# Reading an Antibody Interface on a NifU-like Domain, One Substitution at a Time

Some binding sites are greasy, some are charged, and this one is both. Aromatic and aliphatic side chains form a water-shy surface, while acidic residues sit close by and want polar or positive partners. A binder has to satisfy both, with a loop that fits closely between them.

The target is a NifU-like N-terminal domain-containing protein from Desulfomicrobium. The binder is an antibody Fv, with a heavy chain (HC) and a light chain (LC). Structures and outcomes alike are computed, not measured: each sequence change is judged by how a structure prediction model rates the resulting interface.

Residues are numbered sequentially along each chain shown, not by an antibody scheme.

Target sequence: MSLSLEDLELRAFDPPHLGMPGWACQAGRWEDCGRFVEIFVAVRDGRIIDVGFLTNIPGDGLVCASAYCDEVLQKTVEEAQALREQDILALFPSPKREDAALQDILRICVDAGVRSITACSPEP

Starting binder, the first incumbent: VH: QVQLVQSGPEVKKPGTSMKISCKASGFRYSRPGIQWVRQARGQRLEWIGWIRLYDDLTNYAQKFQERVTITRDMSTSTAYMELSSLRSEDTAVYYCAAGRGSGSPLTYWGQGTLVTVSS VL: DIQMTQSPSSLSASVGDRVTITCRASQSISSYLNWYQQKPGRAPKLLIYAASILRSGVPSRFSGSGSGTDFTLTISSLQPEDFATYYCQQQRGFTLTFGQGTKLEIK

The predicted pose of the binder on its target:
């Protein structure tokens, strides 16, 4: 599903998935020079049933983390771990689709998400 | 536009029950958890419980566990909070609140519903 | 349950003052702490989430800091519309807990 400029504006001000779901596993966290992205997933029966994020990266950080959460919600763990930043970037309109800084932030979100999913390994 | 619209004020006698509705709209791309919070006149905010609208998972504050039931109607995007065995101490303004995720900070609040419990 | 204790319970200040309100959690909540402003007869308004992140549209005179158990809300130059009650609220774990509130009044 593609993102309109209006969707990006919404996500920059009032992003879907902001916060920590109540039964989320340990957050997947990326941090560098005081900036951070945390992704939270909740997994049941090998499927991501809830997601959330926190970040202090404004604008594109909120947009990218929110978009990442949309794309992993209701996927299997395997499908979510296979998701790459270019798959999410393809949903963005031009010129955002060609923005290298936005692509870097999406990569950060994917890395943090994979860390959260990995930490979510259910006990046998 | 995100809105939480609550049912109107109620006057109840002790020992009876009350039930408040909270209709949620404008949560596009979102899976909100509806929180219920009350505030007696001049008092602090007090959390009652929570429901996740899409699968009706609930959680209640221990103080209210024996008297509260929170439910939802998916077809109308409406949450309900029922409190039984009312006492005068239950007189308060009751709010529903949510953000755009089940664990979000409470960005959006209903207008509040005054429930007065008196004999 | 995680208990949240605010200090002070009330505070008198003048327009232009720097105001600091504190909130202490009974156990570590990392940085998962929100601040709300409430005016009489109105629902609370979210100001800050995750201890230090301003909600979009909140004036930059508001700031938050802290992690673990000790948190601070600061208003750098008080404006007439800032006279209200302020609440902290923890967002770690399966329950929500609010502080008792800090009423900020005009001196």
């Amino acid at each position: 599903m593609s993102l309109s400029l209006e969707d990006l504006e919404l996500r920059a001000f009032d992003p879907p998935h902001l916060g920590m779901p109540g039964w989320a596993c340990q957050a997947g966290r990326w941090e560098d020079c005081g900036r951070f992205v945390e992704i939270f997933v909740a997994v049941r029966d090998g499927r991501i049933i809830d997601v959330g994020f926190l970040t202090n990266i404004p604008g594109d950080g909120l947009v990218c983390a929110s978009a990442y959460c949309d794309e992993v919600l209701q996927k299997t763990v395997e499908e979510a771990q296979a998701l790459r930043e270019q798959d999410i970037l393809a949903l963005f309109p031009s010129p955002k689709r060609e923005d290298a800084a936005l692509q870097d932030i999406l990569r950060i979100c994917v890395d943090a998400g994979v860390r959260s999913i990995t930490a979510c390994s259910p006990e046998p | 536009q995100v809105q939480l619209v609550q049912s109107g004020p109620e006057v109840k006698k002790p020992g009876t029950s009350m039930k408040i509705s909270c209709k949620a709209s404008g949560f596009r791309y979102s899976r909100p958890g509806i929180q219920w919070v009350r505030q007696a006149r001049g008092q602090r905010l007090e959390w009652i419980g929570w429901i996740r609208l899409y699968d009706d998972l609930t959680n209640y504050a221990q103080k209210f566990q024996e008297r509260v039931t929170i439910t939802r109607d998916m077809s109308t995007s409406t949450a309900y909070m029922e409190l039984s065995s009312l006492r005068s101490e239950d007189t308060a303004v009751y709010y529903c609140a949510a953000g755009r995720g089940s664990g979000s900070p409470l960005t959006y609040w209903g207008q509040g519903t005054l429930v007065t419990v008196s004999s | 349950d995680i208990q949240m204790t605010q200090s002070p319970s009330s505070l008198s200040a003048s327009v232009g003052d720097r105001v600091t309100i504190t909130c202490r959690a009974s156990q570590s909540i990392s940085s998962y702490l929100n601040w709300y402003q409430q005016k009489p007869g109105r629902a609370p308004k979210l100001l800050i989430y995750a201890a230090s992140i301003l909600r979009s549209g909140v004036p930059s005179r508001f700031s938050g800091s802290g992690s673990g158990t000790d948190f601070t809300l600061t208003i750098s130059s008080l404006q007439p519309e800032d006279f209200a009650t302020y609440y902290c609220q923890q967002q770690r774990g399966f329950t929500l807990t609010f502080g008792q509130g800090t009423k900020l009044e005009i001196k």

In the starting model, the light chain covers Phe36, Phe40 and Leu54 of the target, while the third heavy-chain loop runs along Asp14 to Met20. Each round below changes the incumbent of the moment.

## 1. LC position 32

The substitution is isoleucine in place of LC Tyr32. The tyrosine packs against target Met20, Phe40 and Leu54, and hydrogen-bonds to Glu38. In this model, isoleucine appears to leave the binder worse at binding the target, so the incumbent stays. Only the Met20 contact survives. Isoleucine is greasy but has no hydroxyl, so it likely cannot replace the polar half of tyrosine's role.

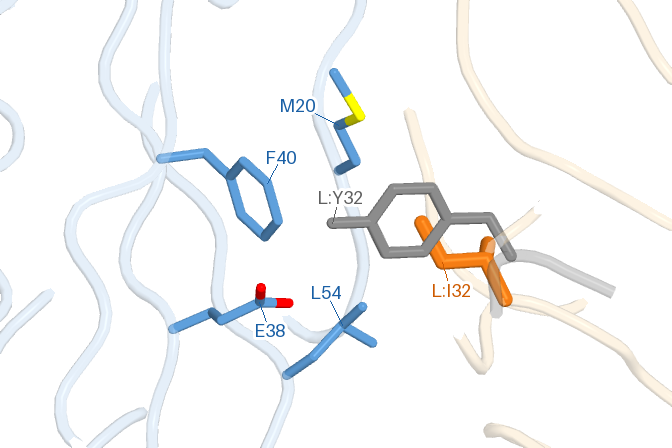
Isoleucine (orange) in place of LC Tyr32 (gray), with target residues Met20, Glu38, Phe40 and Leu54 in blue. In every panel, a dashed line is a polar contact in that particular model; the text goes by what most predictions agree on, which may be fewer bonds.

## 2. HC position 101

Methionine replaces HC Gly101, which has no side chain and only grazes target His17 and Leu18. In this prediction, methionine renders the binder far less sticky toward the target, and the incumbent is kept. Methionine does pack on His17, but neighboring Arg100 loses its backbone pairing with His17, and Ser102 loses its hydrogen bond to Asp50. The added bulk probably disturbs a tight loop.

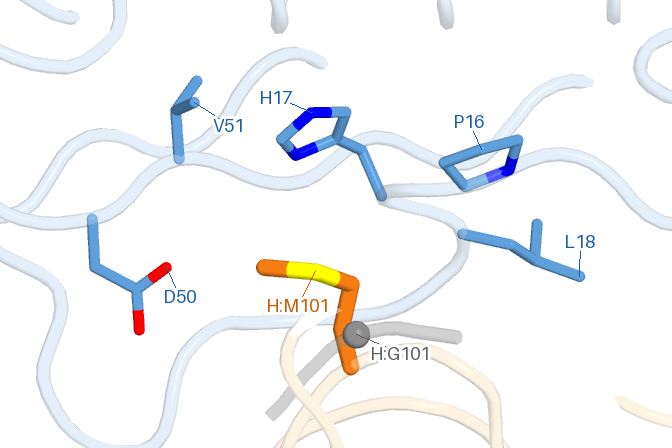
Methionine in place of HC Gly101, near target residues His17, Leu18 and Asp50.

## 3. HC position 101, a polar side chain

Glutamine now takes the place of HC Gly101, offering hydrogen-bonding groups where glycine makes only glancing contact. Should the binder carry this glutamine, its affinity for the target is predicted to fall sharply; the incumbent stands. The new side chain hydrogen-bonds to the backbone of His17, Gly19 and Val51, yet Arg100's backbone pairing with His17 is lost again. New bonds apparently do not repay the cost of a side chain here.

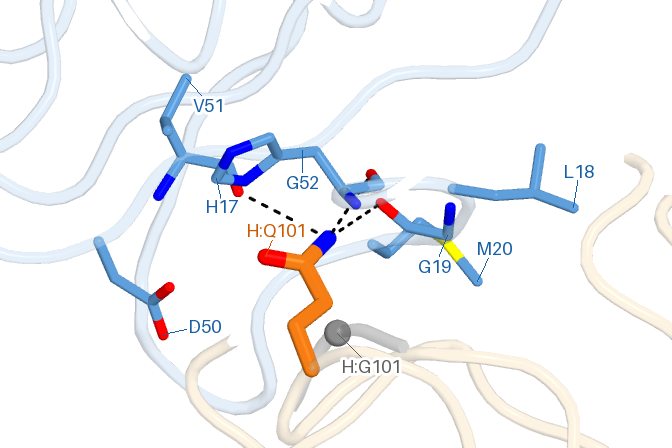
Glutamine in place of HC Gly101, near target residues His17, Gly19 and Val51.

## 4. HC position 102 with LC positions 49 and 94

Three substitutions arrive together: aspartate for HC Ser102, lysine for LC Tyr49 and histidine for LC Phe94. The serine hydrogen-bonds to target Asp50, the tyrosine packs on Leu18 and Leu54, and the phenylalanine covers Gly22 and Trp23. With all three applied, predicted binding to the target is presumably much reduced, and the incumbent remains. The model places none of the new side chains reliably. Aspartate facing Asp50 and lysine facing leucines both look like poor matches, but the trio cannot be separated.

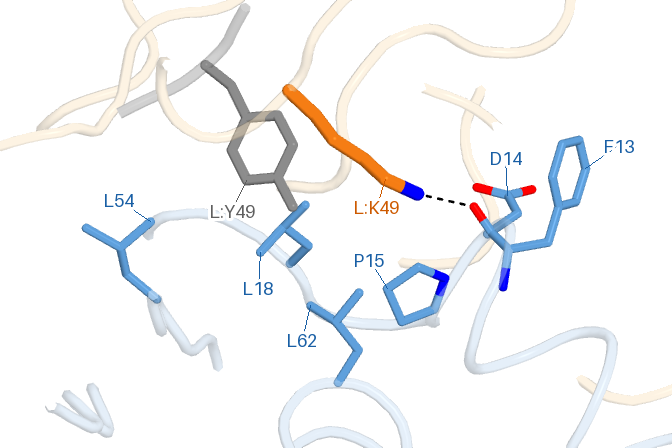
Lysine in place of LC Tyr49, near target residues Leu18 and Leu54.

## 5. HC position 101, a positive charge

Arginine replaces HC Gly101, whose contacts with His17 and Leu18 are slight. With arginine, the predicted association of this binder with the target seems to deteriorate badly, so the incumbent is unchanged. The arginine has no dependable position in the model, which leaves the contacts silent on the cause. Its size is the likeliest problem, given the earlier rounds at this position.

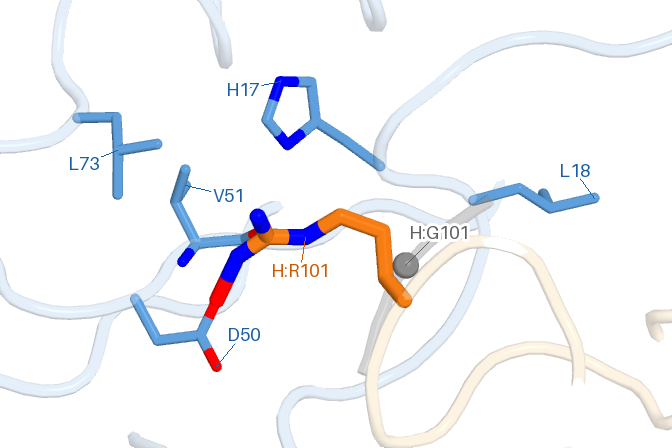
Arginine in place of HC Gly101, near target residues His17, Leu18 and Asp50.

## 6. HC positions 104 and 105 with LC position 53

Phenylalanine replaces both HC Ser104 and HC Pro105, and glutamine replaces LC Ile53. The serine hydrogen-bonds to the backbone of target Leu18, the proline packs on that same leucine, and the isoleucine packs on Phe36 and Asn56. In this model, the trio appears to leave the binder far worse at binding the target; the incumbent holds its place. None of the new side chains settles into a clear position. Two large rings may overcrowd the loop, and polar glutamine suits Phe36 less well than isoleucine, but the shares of blame are unknown.

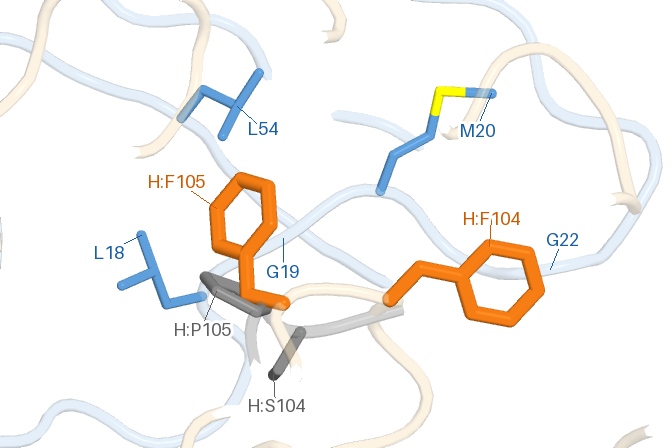
Phenylalanine in place of both HC Ser104 and HC Pro105, near target residues Leu18, Gly19 and Met20.

## 7. HC positions 54 and 100 with LC position 56

Asparagine replaces HC Tyr54, alanine replaces HC Arg100, and threonine replaces LC Ser56. The tyrosine only brushes target Ile49, and the serine packs on Phe13. The arginine does far more, with a salt bridge to Asp14 and packing on Leu10, Asp14, Pro15 and Pro16. In this prediction, the combination renders the binder less sticky toward the target, and it is not carried forward. Alanine keeps only Pro16, while threonine still reaches Phe13. The lost polar link to Asp14 is a plausible cause, though not an isolated one.

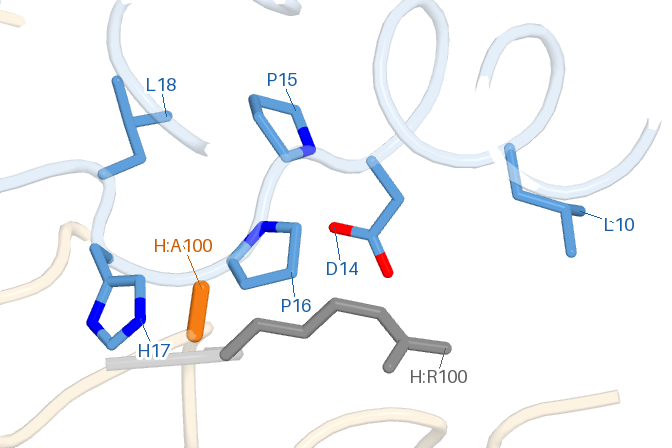
Alanine in place of HC Arg100, near target residues Asp14, Pro15 and Pro16.

## 8. HC position 101, a negative charge

Glutamate replaces HC Gly101, again where the incumbent has almost no contact. Should the binder carry this glutamate, its affinity for the target is predicted to fall, and the incumbent stays. Glutamate packs on His17 and hydrogen-bonds to its backbone, but Arg100's backbone pairing with His17 and Ser102's bond to Asp50 both disappear. As with methionine, a side chain here seems to unsettle its neighbors.

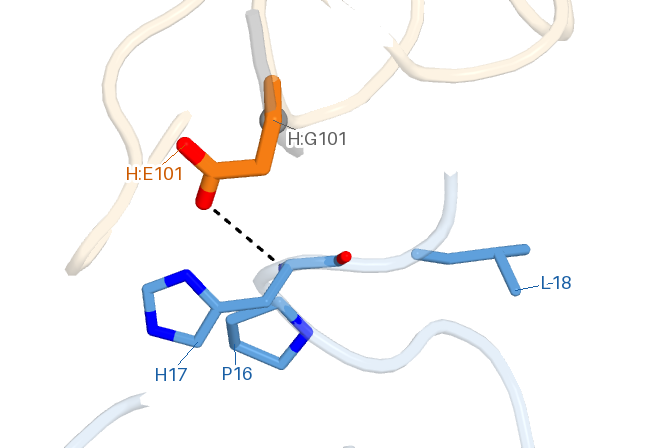
Glutamate in place of HC Gly101, near target residues Pro16, His17 and Leu18.

## 9. HC position 100

Glutamine replaces HC Arg100, the residue that bridges to target Asp14 and lies across Leu10 and the two prolines. With glutamine applied, predicted binding to the target is presumably enhanced, so this version becomes the new incumbent. Glutamine still hydrogen-bonds to Asp14, packs on Asp14 and Pro16, and keeps the backbone pairing with His17. HC Arg28 also gains contact with Leu10. A neutral polar side chain may be enough for Asp14, though the contacts do not show clearly why it beats arginine.

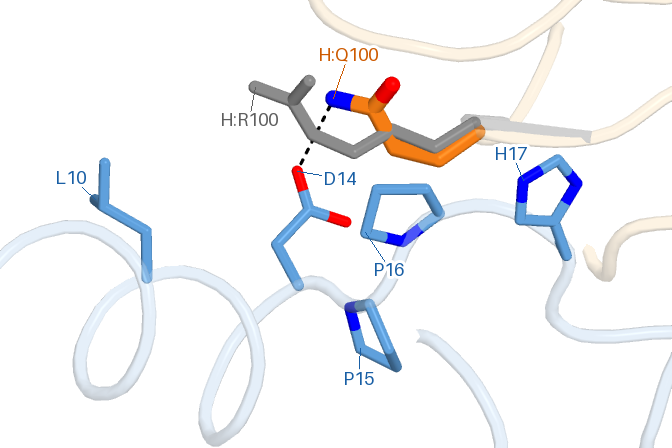
Glutamine in place of HC Arg100, near target residues Asp14, Pro16 and His17.

## 10. LC position 53

Phenylalanine replaces LC Ile53, which in the new incumbent packs on target Phe36, Thr55 and Asn56. With phenylalanine, the predicted association of this binder with the target seems to deteriorate greatly; the incumbent is retained. Contact with Phe36 vanishes, and LC Tyr49 and LC Ala50 both lose Leu54. The larger ring probably fits poorly and displaces its neighbors.

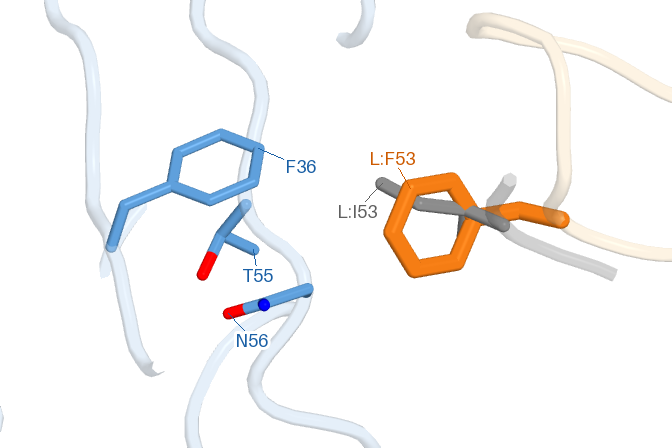
Phenylalanine in place of LC Ile53, near target residues Phe36, Thr55 and Asn56.

## 11. LC position 50

Phenylalanine replaces LC Ala50, a small residue packed on target Leu54. In this model, the change appears to leave the binder worse at binding the target, and the incumbent continues. Phenylalanine keeps Leu54 and adds Phe36, so the listed contacts do not explain the decline. Crowding is one possibility.

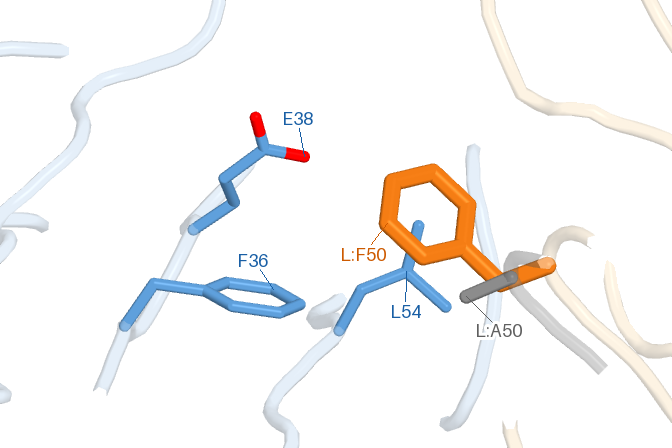
Phenylalanine in place of LC Ala50, near target residues Phe36 and Leu54.

## 12. HC positions 101, 102 and 105

Aspartate replaces HC Gly101, glutamine replaces HC Ser102, and threonine replaces HC Pro105. The glycine barely meets the target, the serine hydrogen-bonds to Asp50, and the proline packs on Leu18. In this prediction, the trio renders the binder far less sticky toward the target, leaving the incumbent in place. Aspartate packs on Pro16, but glutamine and threonine make only marginal contact, and the loop's backbone bonds to His17 and Met20 are lost. Disruption of the loop is the likely cause, with no single substitution identified.

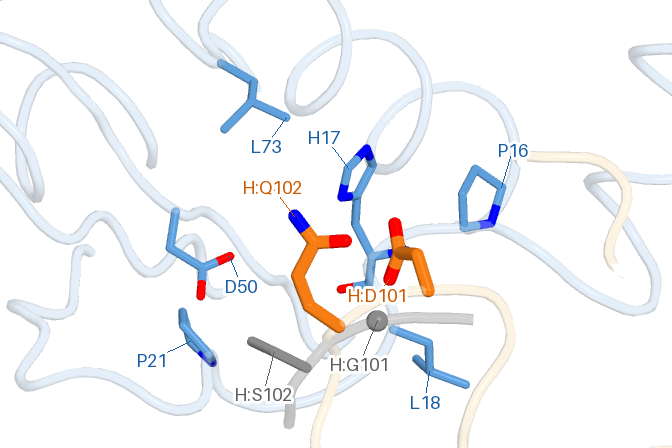
Aspartate in place of HC Gly101 and glutamine in place of HC Ser102, near target residues Pro16, His17 and Asp50.

## 13. LC position 94

Tryptophan replaces LC Phe94, which packs on target Trp23. Should the binder carry this tryptophan, its affinity for the target is predicted to hold steady, and the incumbent is not replaced. Tryptophan packs on both Gly22 and Trp23. Either flat aromatic ring seems to suit this spot.

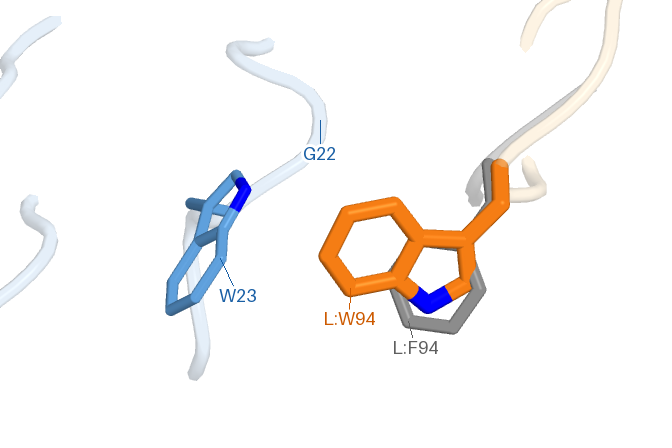
Tryptophan in place of LC Phe94, near target residues Gly22 and Trp23.

## 14. HC positions 52, 54 and 105

Asparagine replaces HC Arg52, aspartate replaces HC Tyr54, and leucine replaces HC Pro105. In the incumbent, the arginine sits near target Arg44, a like charge; the tyrosine packs on Asp50, and the proline on Leu18. With all three applied, predicted binding to the target is presumably enhanced, and the trio joins the incumbent. Leucine packs on Leu18 and Gly19, while asparagine and aspartate touch the target only lightly. Elsewhere, HC Tyr29 gains a hydrogen bond to Asp70, though HC Gly103 loses its backbone bond to Met20. Removing positive charge near Arg44 may help, but the three effects cannot be separated.

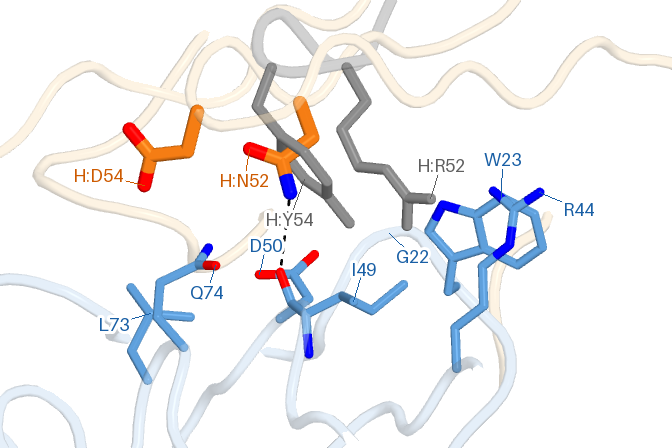
Asparagine in place of HC Arg52 and aspartate in place of HC Tyr54, near target residues Arg44, Ile49 and Asp50.

## The final design

The best design by prediction carries four heavy-chain substitutions: glutamine at 100, asparagine at 52, aspartate at 54 and leucine at 105.

Final binder: VH: QVQLVQSGPEVKKPGTSMKISCKASGFRYSRPGIQWVRQARGQRLEWIGWINLDDDLTNYAQKFQERVTITRDMSTSTAYMELSSLRSEDTAVYYCAAGQGSGSLLTYWGQGTLVTVSS VL: DIQMTQSPSSLSASVGDRVTITCRASQSISSYLNWYQQKPGRAPKLLIYAASILRSGVPSRFSGSGSGTDFTLTISSLQPEDFATYYCQQQRGFTLTFGQGTKLEIK

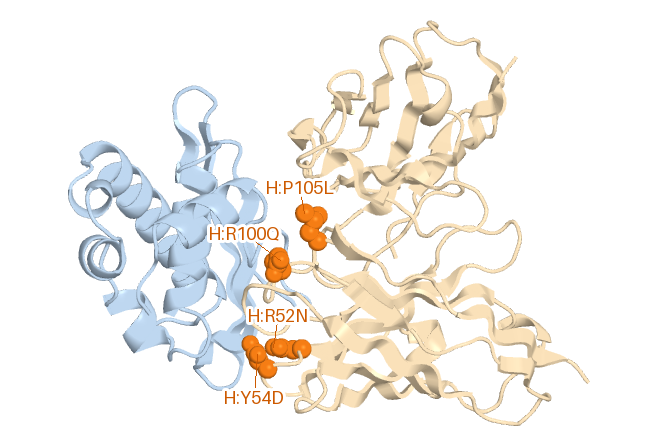
The whole final complex, with the target pale blue, the binder pale orange, and the side chains that differ from the start as orange spheres.

## What this target wants from a binder

The predictions favor a light chain that is greasy but carefully sized. Tyrosine at LC 32 serves both the hydrophobic patch and Glu38. Isoleucine at LC 53 and alanine at LC 50 fit Phe36 and Leu54 better than phenylalanine does. At LC 94, phenylalanine and tryptophan serve equally well beside Trp23.

On the heavy chain, position 100 favors a polar side chain that reaches Asp14, with glutamine preferred to arginine. Position 101 favors glycine: all four single replacements, whatever their chemistry, are predicted to weaken binding. Serine at 102 is worth keeping for its link to Asp50, although its replacements were tried only in company. Leucine at 105 suits Leu18, and less positive charge near Arg44 may help, but both lessons rest on one combined round.

Above all, the predictions advise against filling space merely because it looks empty. Around this loop, a new contact often comes at the expense of an older one.